Side-chain replacements in a minibinder against gamma-glutamylcyclotransferase

Target sequence: MGEGIANTIYFAYGSNMCPEQMAARCPGGPALGRAELSDWRFLINTRTYATIEPSPGAVTHGVLWSLTLRHITELDRYEAVVEGMYHKTSLIVQKAGDPVEALVYIDSVCELGQPKPGYLQTILDGAANFALPTEYIADLARDWGEANATSGPRE

Starting binder sequence: QLTEQEREDLAFDEFRRKILERRARRRRRSGDDADSAAAIAADIDFYLRETEQNYPDVTLNFG

Folding the sequences together gives this model.
Amino acid sequence: MGEGIANTIYFAYGSNMCPEQMAARCPGGPALGRAELSDWRFLINTRTYATIEPSPGAVTHGVLWSLTLRHITELDRYEAVVEGMYHKTSLIVQKAGDPVEALVYIDSVCELGQPKPGYLQTILDGAANFALPTEYIADLARDWGEANATSGPRE
Amino acid sequence: QLTEQEREDLAFDEFRRKILERRARRRRRSGDDADSAAAIAADIDFYLRETEQNYPDVTLNFG
Repeated sequence: MGEGIANTIYFAYGSNMCPEQMAARCPGGPALGRAELSDWRFLINTRTYATIEPSPGAVTHGVLWSLTLRHITELDRYEAVVEGMYHKTSLIVQKAGDPVEALVYIDSVCELGQPKPGYLQTILDGAANFALPTEYIADLARDWGEANATSGPRE
Repeated sequence: QLTEQEREDLAFDEFRRKILERRARRRRRSGDDADSAAAIAADIDFYLRETEQNYPDVTLNFG
């Protein structure tokens, strides 16, 4: 018979943590709050945008969104999935200690770069809005802010 | 005059359109080389910079 249109849980770790940006891209898609992805680290790549890569012991913090298929079609366009820039995968994140399967967009370019002007601030604004850990926010600003963006985690 | 949102949408649409048109031109002239991983990456890098240059007042936020 008819099937529920089940929303997809989406984990944003970059500029899509910004509520104003997501309201424009995915109108009506509610935020579910902060979440954590263990054993992955955040980086800005040589394309000047955020991605993540496997890194034992690291934690990427982000925001979960509940999205329809129509919303995901729009995100695929903004992430240039068809064009081959970002690709989709499914990862297990933790929300308040509970495992949640989430859609994640990843760019396989993991060579370290610098964020373009304004991009890091959009990420930091989203992180602050959803109360990601203050130490994590400070680390993002330190590692990727100003002239230190290419010095990201070394050891 | 375009709004901020309309300019952002144009920038994303132009970026995507140019990449796909480049692939189509390559296929007509070169065949399978147009779809190599290296060619795809080069097109993304080139048109990303070109689109940001053409829409300097737009923050083109990927990721």

The target was a gamma-glutamylcyclotransferase from Verrucomicrobiota. The 63-residue binder laid its first helix against target R25, R77, Y78, E83 and M85, and its second against target R47, Y49, M85 and K116. Its C-terminal loop reached in among target S15, Y49, E79 and Y119.

All structures and effects on binding were computed, and none was tested experimentally. Each variant was built on and compared with the current lead, initially the starting design. Replacements came in pairs, so each outcome belonged to both together.

The I44Y/L60M variant's predicted affinity decreased sharply. In helix 2, Y44 kept the isoleucine's packing against target R47, G84 and M85 and added hydrogen bonds to the nearby backbone. However, binder D45 lost its salt bridge to target R47, and loop residue M60 lacked the leucine's backbone bond to target K116. Extra hydrogen bonds did not guarantee improvement.

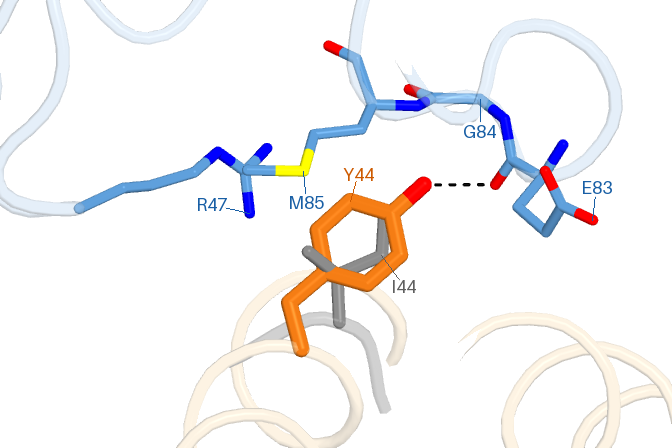
I44Y beside target R47, E83, G84 and M85, with the old side chain gray, the new one orange and target residues blue. Here and below, any dashes link polar atoms that lie close in one sampled model; some don't hold up in repeat predictions, and the text doesn't count them.

Modelled with the target, I19K/F62N seemed a far weaker binder. In the lead, I19 of helix 1 touched target E83, while F62 in the loop nestled among target Y49, Y78, E79, M85 and Y86. The variant could not be placed reliably, so the loss of hydrophobic packing was only a plausible cause.

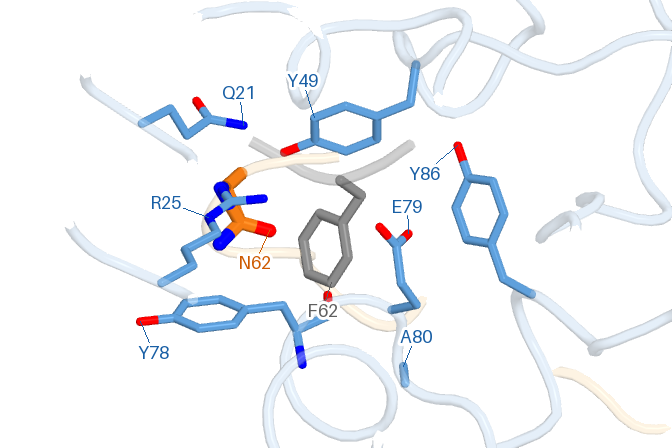
F62N with nearby target residues, including Y49, Y78, E79 and Y86.

The predicted binding of D9E/D45G paralleled that of the current lead, which was retained. The longer E9 in helix 1 still hydrogen-bonded to target Y78. Glycine in helix 2 gave up the salt bridge to target R47, suggesting that this bridge was dispensable.

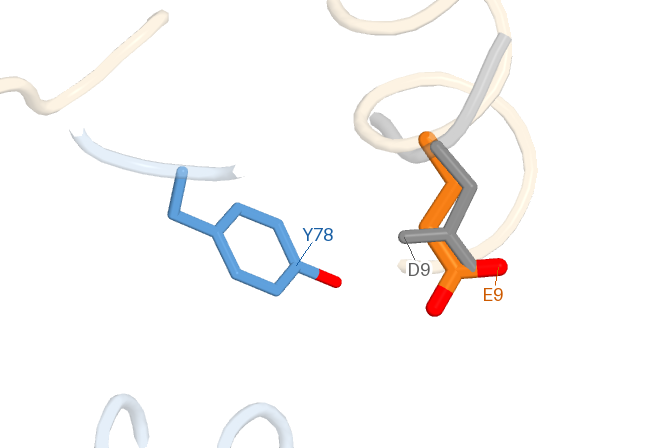
D9E beside target Y78.

With F12N/N61Q, predicted affinity increased. In helix 1, position 12 traded packing against target Y78 for a hydrogen bond to its backbone. In the loop, the longer Q61 hydrogen-bonded to target T122, where asparagine had bonded to target Q21. Binder R16 and T59 also gained packing against target A80 and Y119, respectively. Either amide may have suited its polar partners better, and both were carried forward in the new lead.

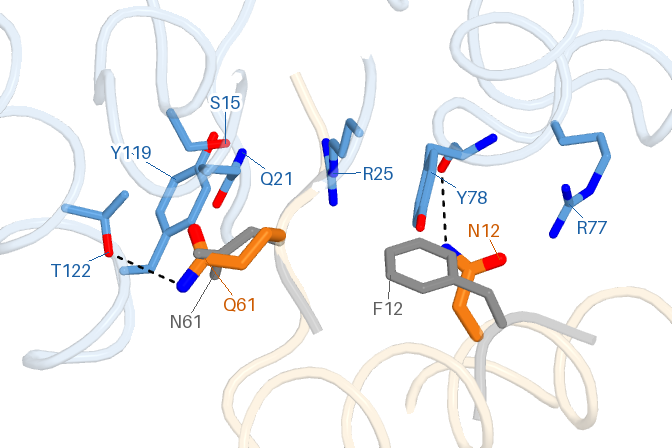
N61Q and F12N with target residues including Q21, Y78 and T122.

The modelled A41S/E52D variant seemed no different as a binder and was not kept. In helix 2, S41 hydrogen-bonded to target R47, which alanine had only grazed. The shorter D52 kept the salt bridge to target K116 but lost the bond to target Y49, and binder Q61 lost its bond to target T122. Gains and losses may have cancelled.

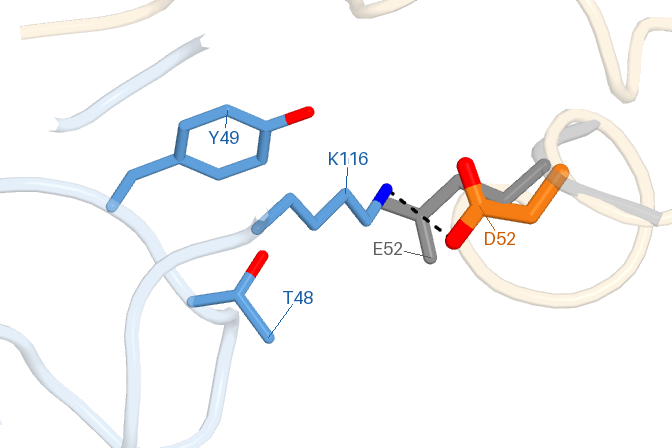
E52D beside target T48, Y49 and K116.

F15H/R16H fell far short of the current lead in predicted binding. In helix 1, F15 had rested against target M85, whereas the more polar H15 found no lasting partner. H16 still reached target R77 and E83, hydrogen-bonding to the latter, but no longer touched A80. Binder N12 and L20 also lost contacts, suggesting a less well seated helix.

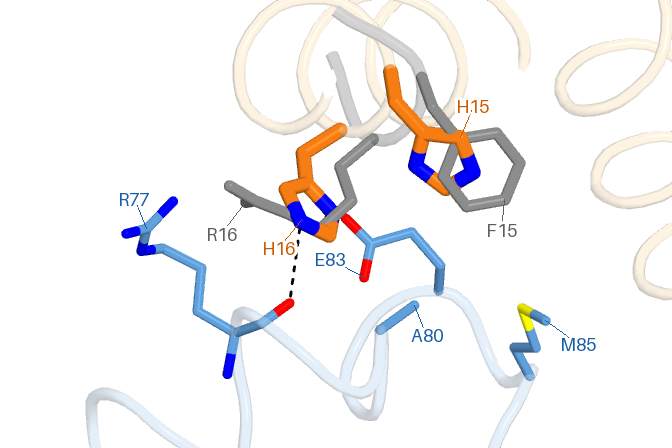
R16H and F15H beside target R77, A80, E83 and M85.

The computed affinity of L60Y/G63Y dropped steeply. Loop position 60 lost its packing against target Y49. The terminal tyrosine reached target Y10, Y13 and Y105, but gave up glycine's backbone bonds to target S15. Neighboring binder residues lost contacts too, as though the added bulk had displaced the loop.

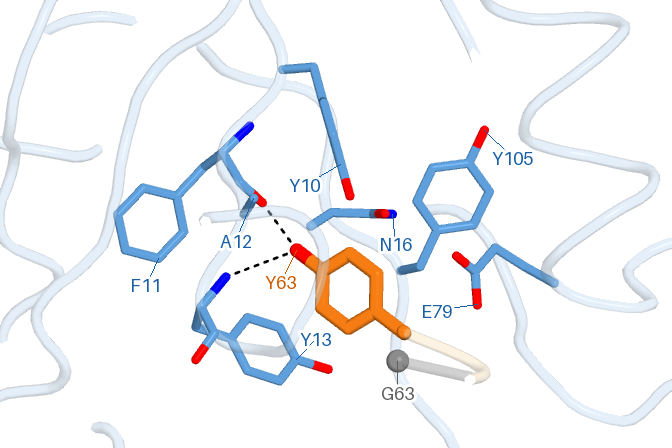
G63Y among target residues including Y10, Y13, E79 and Y105.

In the model, R23K/F62S appeared a much weaker binder. R23 in helix 1 had hydrogen-bonded to the backbone of target E83, and F62 had filled a largely aromatic pocket on the target. Serine was probably too small and polar for that pocket, although no dependable structure emerged to show this.

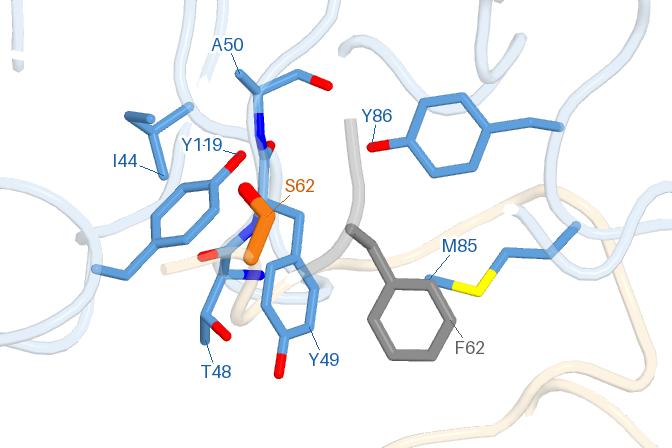
F62S, overlaid on the lead's pose, with target residues including Y49, M85, Y86 and Y119.

L48D/Q61Y greatly underperformed the current lead in predicted binding. In helix 2, aspartate exchanged leucine's packing against target R47 and M85 for a hydrogen bond to target Y49 and a salt bridge to K116. Loop residue Y61 spread toward target G118 but lost the bond to T122. Binder F15 also left target M85, so the new polar contacts may not have repaid the lost nonpolar cover.

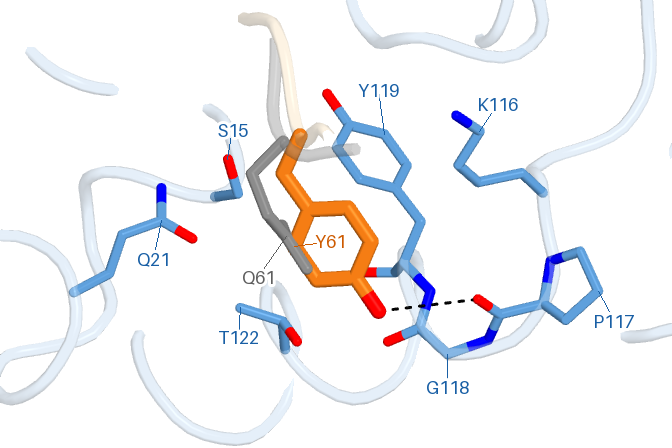
Q61Y among target residues including S15, G118, Y119 and T122.

With Q61K/F62L, predicted affinity was maintained, and the lead stayed unchanged. In the loop, K61 preserved the hydrogen bond to target T122, and L62 touched the same pocket residues as phenylalanine. An aromatic ring thus seemed unnecessary if a hydrophobic side chain of suitable shape took its place.

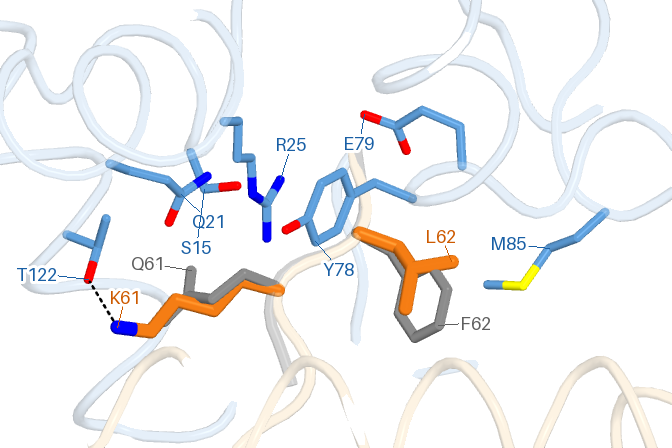
F62L and Q61K with target residues including Y78, E79, M85 and T122.

Modelled in complex, E8D/N12Y seemed to bind about as well as the lead and was set aside. In helix 1, the shorter D8 lost the salt bridge to target R25. Y12 hydrogen-bonded to that arginine and leaned against target Y78 instead of bonding to its backbone, perhaps compensating.

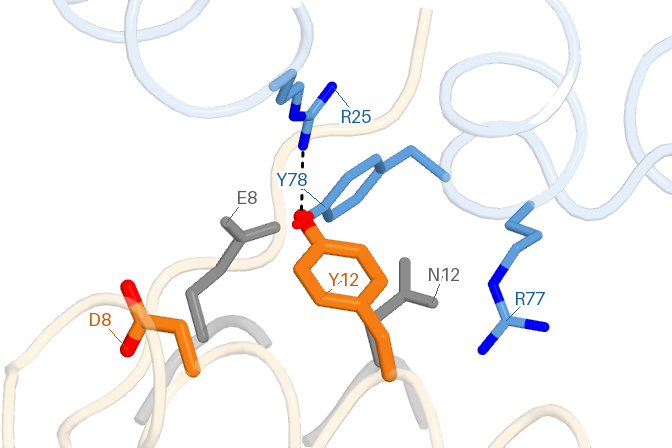
N12Y and E8D beside target R25, R77 and Y78.

The predicted binding of I44Y/F62W lagged far behind the current lead's. Both replacements enlarged side chains already in contact, I44 of helix 2 with target G84 and M85, and F62 with the pocket. Crowding was possible, but the variant's placement was too uncertain to tell.

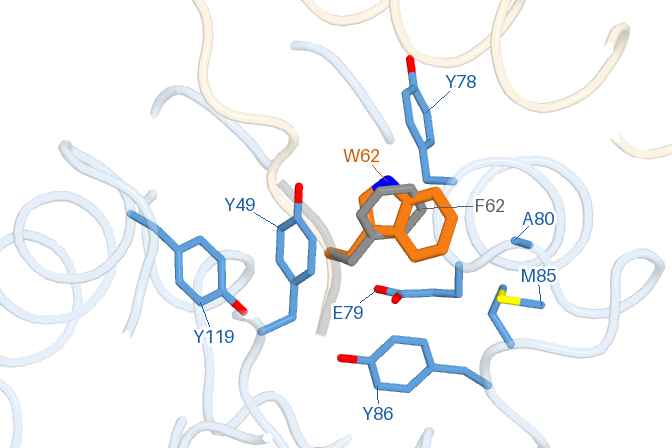
F62W among target residues including Y49, Y78, M85 and Y86.

For R16M/L60I, expected affinity decreased greatly. M16 removed a positive charge near target R77, but also lost arginine's hydrogen bond to that residue's backbone and its contact with target A80. Along helix 1, binder D9 and N12 lost their bonds to target Y78. In the loop, I60 swapped packing against target Y49 for a backbone bond. Any relief of charge repulsion was apparently outweighed.

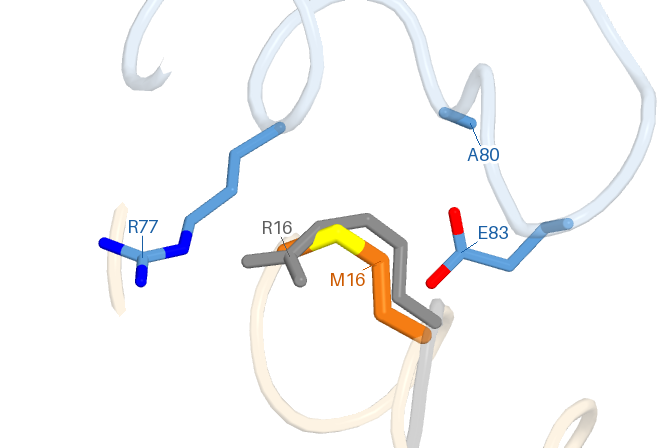
R16M beside target R77, A80 and E83.

The modelled N12E/I44L variant seemed a weaker binder. E12 gave up the bond to target Y78 and took over the salt bridge to target R25 from binder E8, merely relocating an interaction. In helix 2, L44 touched target E83 in place of G84. Binder F62 also lost contact with target Y78, which may have contributed.

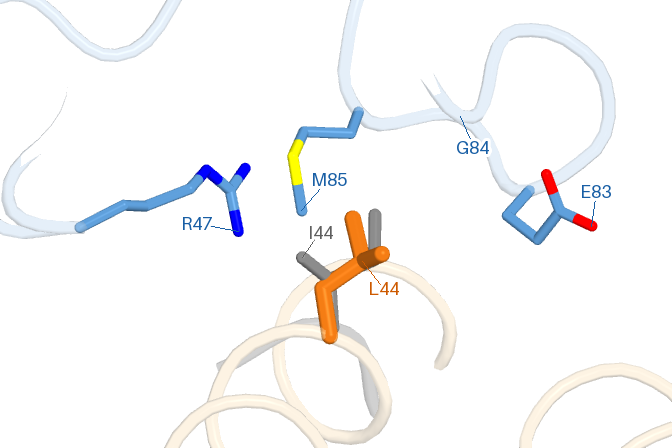
I44L beside target R47, E83, G84 and M85.

F62I/G63R underperformed the current lead by a wide margin in computed binding. Of the target's pocket residues, I62 retained only Y78, while R63 lay against Y49, E79, M85 and Y86. The loop had apparently shifted, putting a charged side chain where phenylalanine had been.

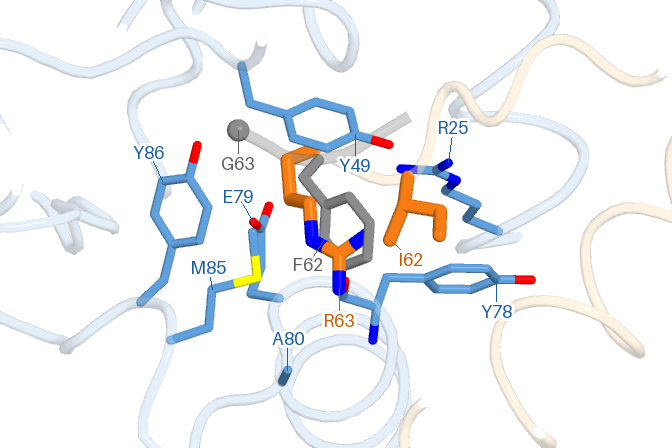
G63R and F62I with target residues including R25, Y49, Y78 and M85.

The predicted affinity of R16Y/F62M fell sharply. The pair removed the helix 1 arginine that bonded to target R77 and replaced the pocket's rigid ring with a flexible chain. No trustworthy arrangement of the complex was found, so contacts could not explain the result.

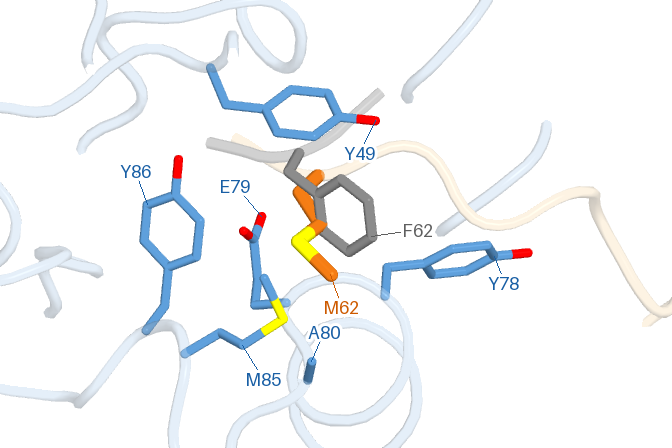
F62M among target residues including Y49, Y78, M85 and Y86.

Modelled with the target, I19V/T59V seemed a stronger binder and became the current lead. V19 in helix 1 still touched target E83, and V59 in the loop still lay against target G118 and Y119. These unchanged partners left the gain unexplained, though exchanging threonine's hydroxyl for a methyl may have suited the tyrosine ring.

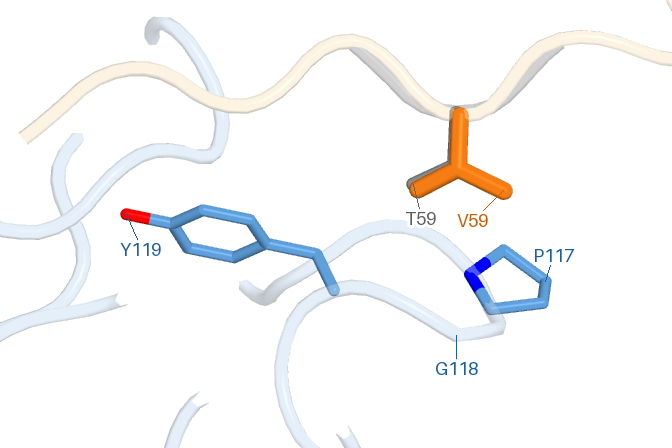
T59V beside target P117, G118 and Y119.

In predicted binding, L48W/Q61R trailed far behind the current lead. In helix 2, W48 hydrogen-bonded to target Y49 but left M85, while binder I44 and E52 lost contacts. Loop residue R61 traded hydrogen bonds with target S15 and T122 for one with Q21, and brought positive charge near target R25. Bulk, repulsion or both may have been responsible.

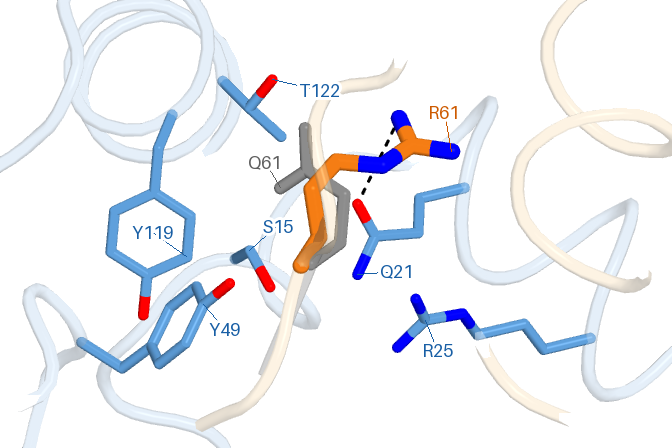
Q61R among target residues including S15, Q21, R25 and T122.

The best design overall carried F12N, I19V, T59V and N61Q. Its interface was modelled with confidence, and it was predicted to bind better than the starting design.

Final binder sequence: QLTEQEREDLANDEFRRKVLERRARRRRRSGDDADSAAAIAADIDFYLRETEQNYPDVVLQFG

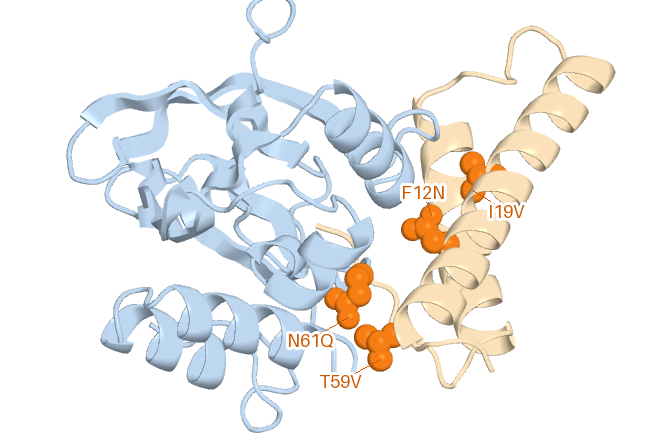
The whole final complex, with the target pale blue, the binder pale orange and side chains that differ from the start as orange spheres.

Against this target, the predictions favored a closely fitted C-terminal loop on the binder. That meant valine at 59 against target Y119, leucine at 60 against target Y49, glutamine or lysine at 61 reaching target T122, phenylalanine or leucine at 62 in the pocket, and glycine at 63 bonding to target S15. On the binder's helices, they favored hydrophobic F15, I44 and L48 around target M85, R16 bonding to the backbone of target R77, an uncharged hydrogen-bonding residue at 12, and valine at 19 beside target E83. Binder positions 8, 9, 41, 45 and 52 appeared more forgiving.

Although no replacement was tested alone, the predictions argued against larger aromatics at binder positions 44, 48 and 60 to 63, small polar residues at 62, and acidic ones at 12 or 48. They also gave little support for buying new polar contacts at the cost of existing hydrophobic packing around target M85.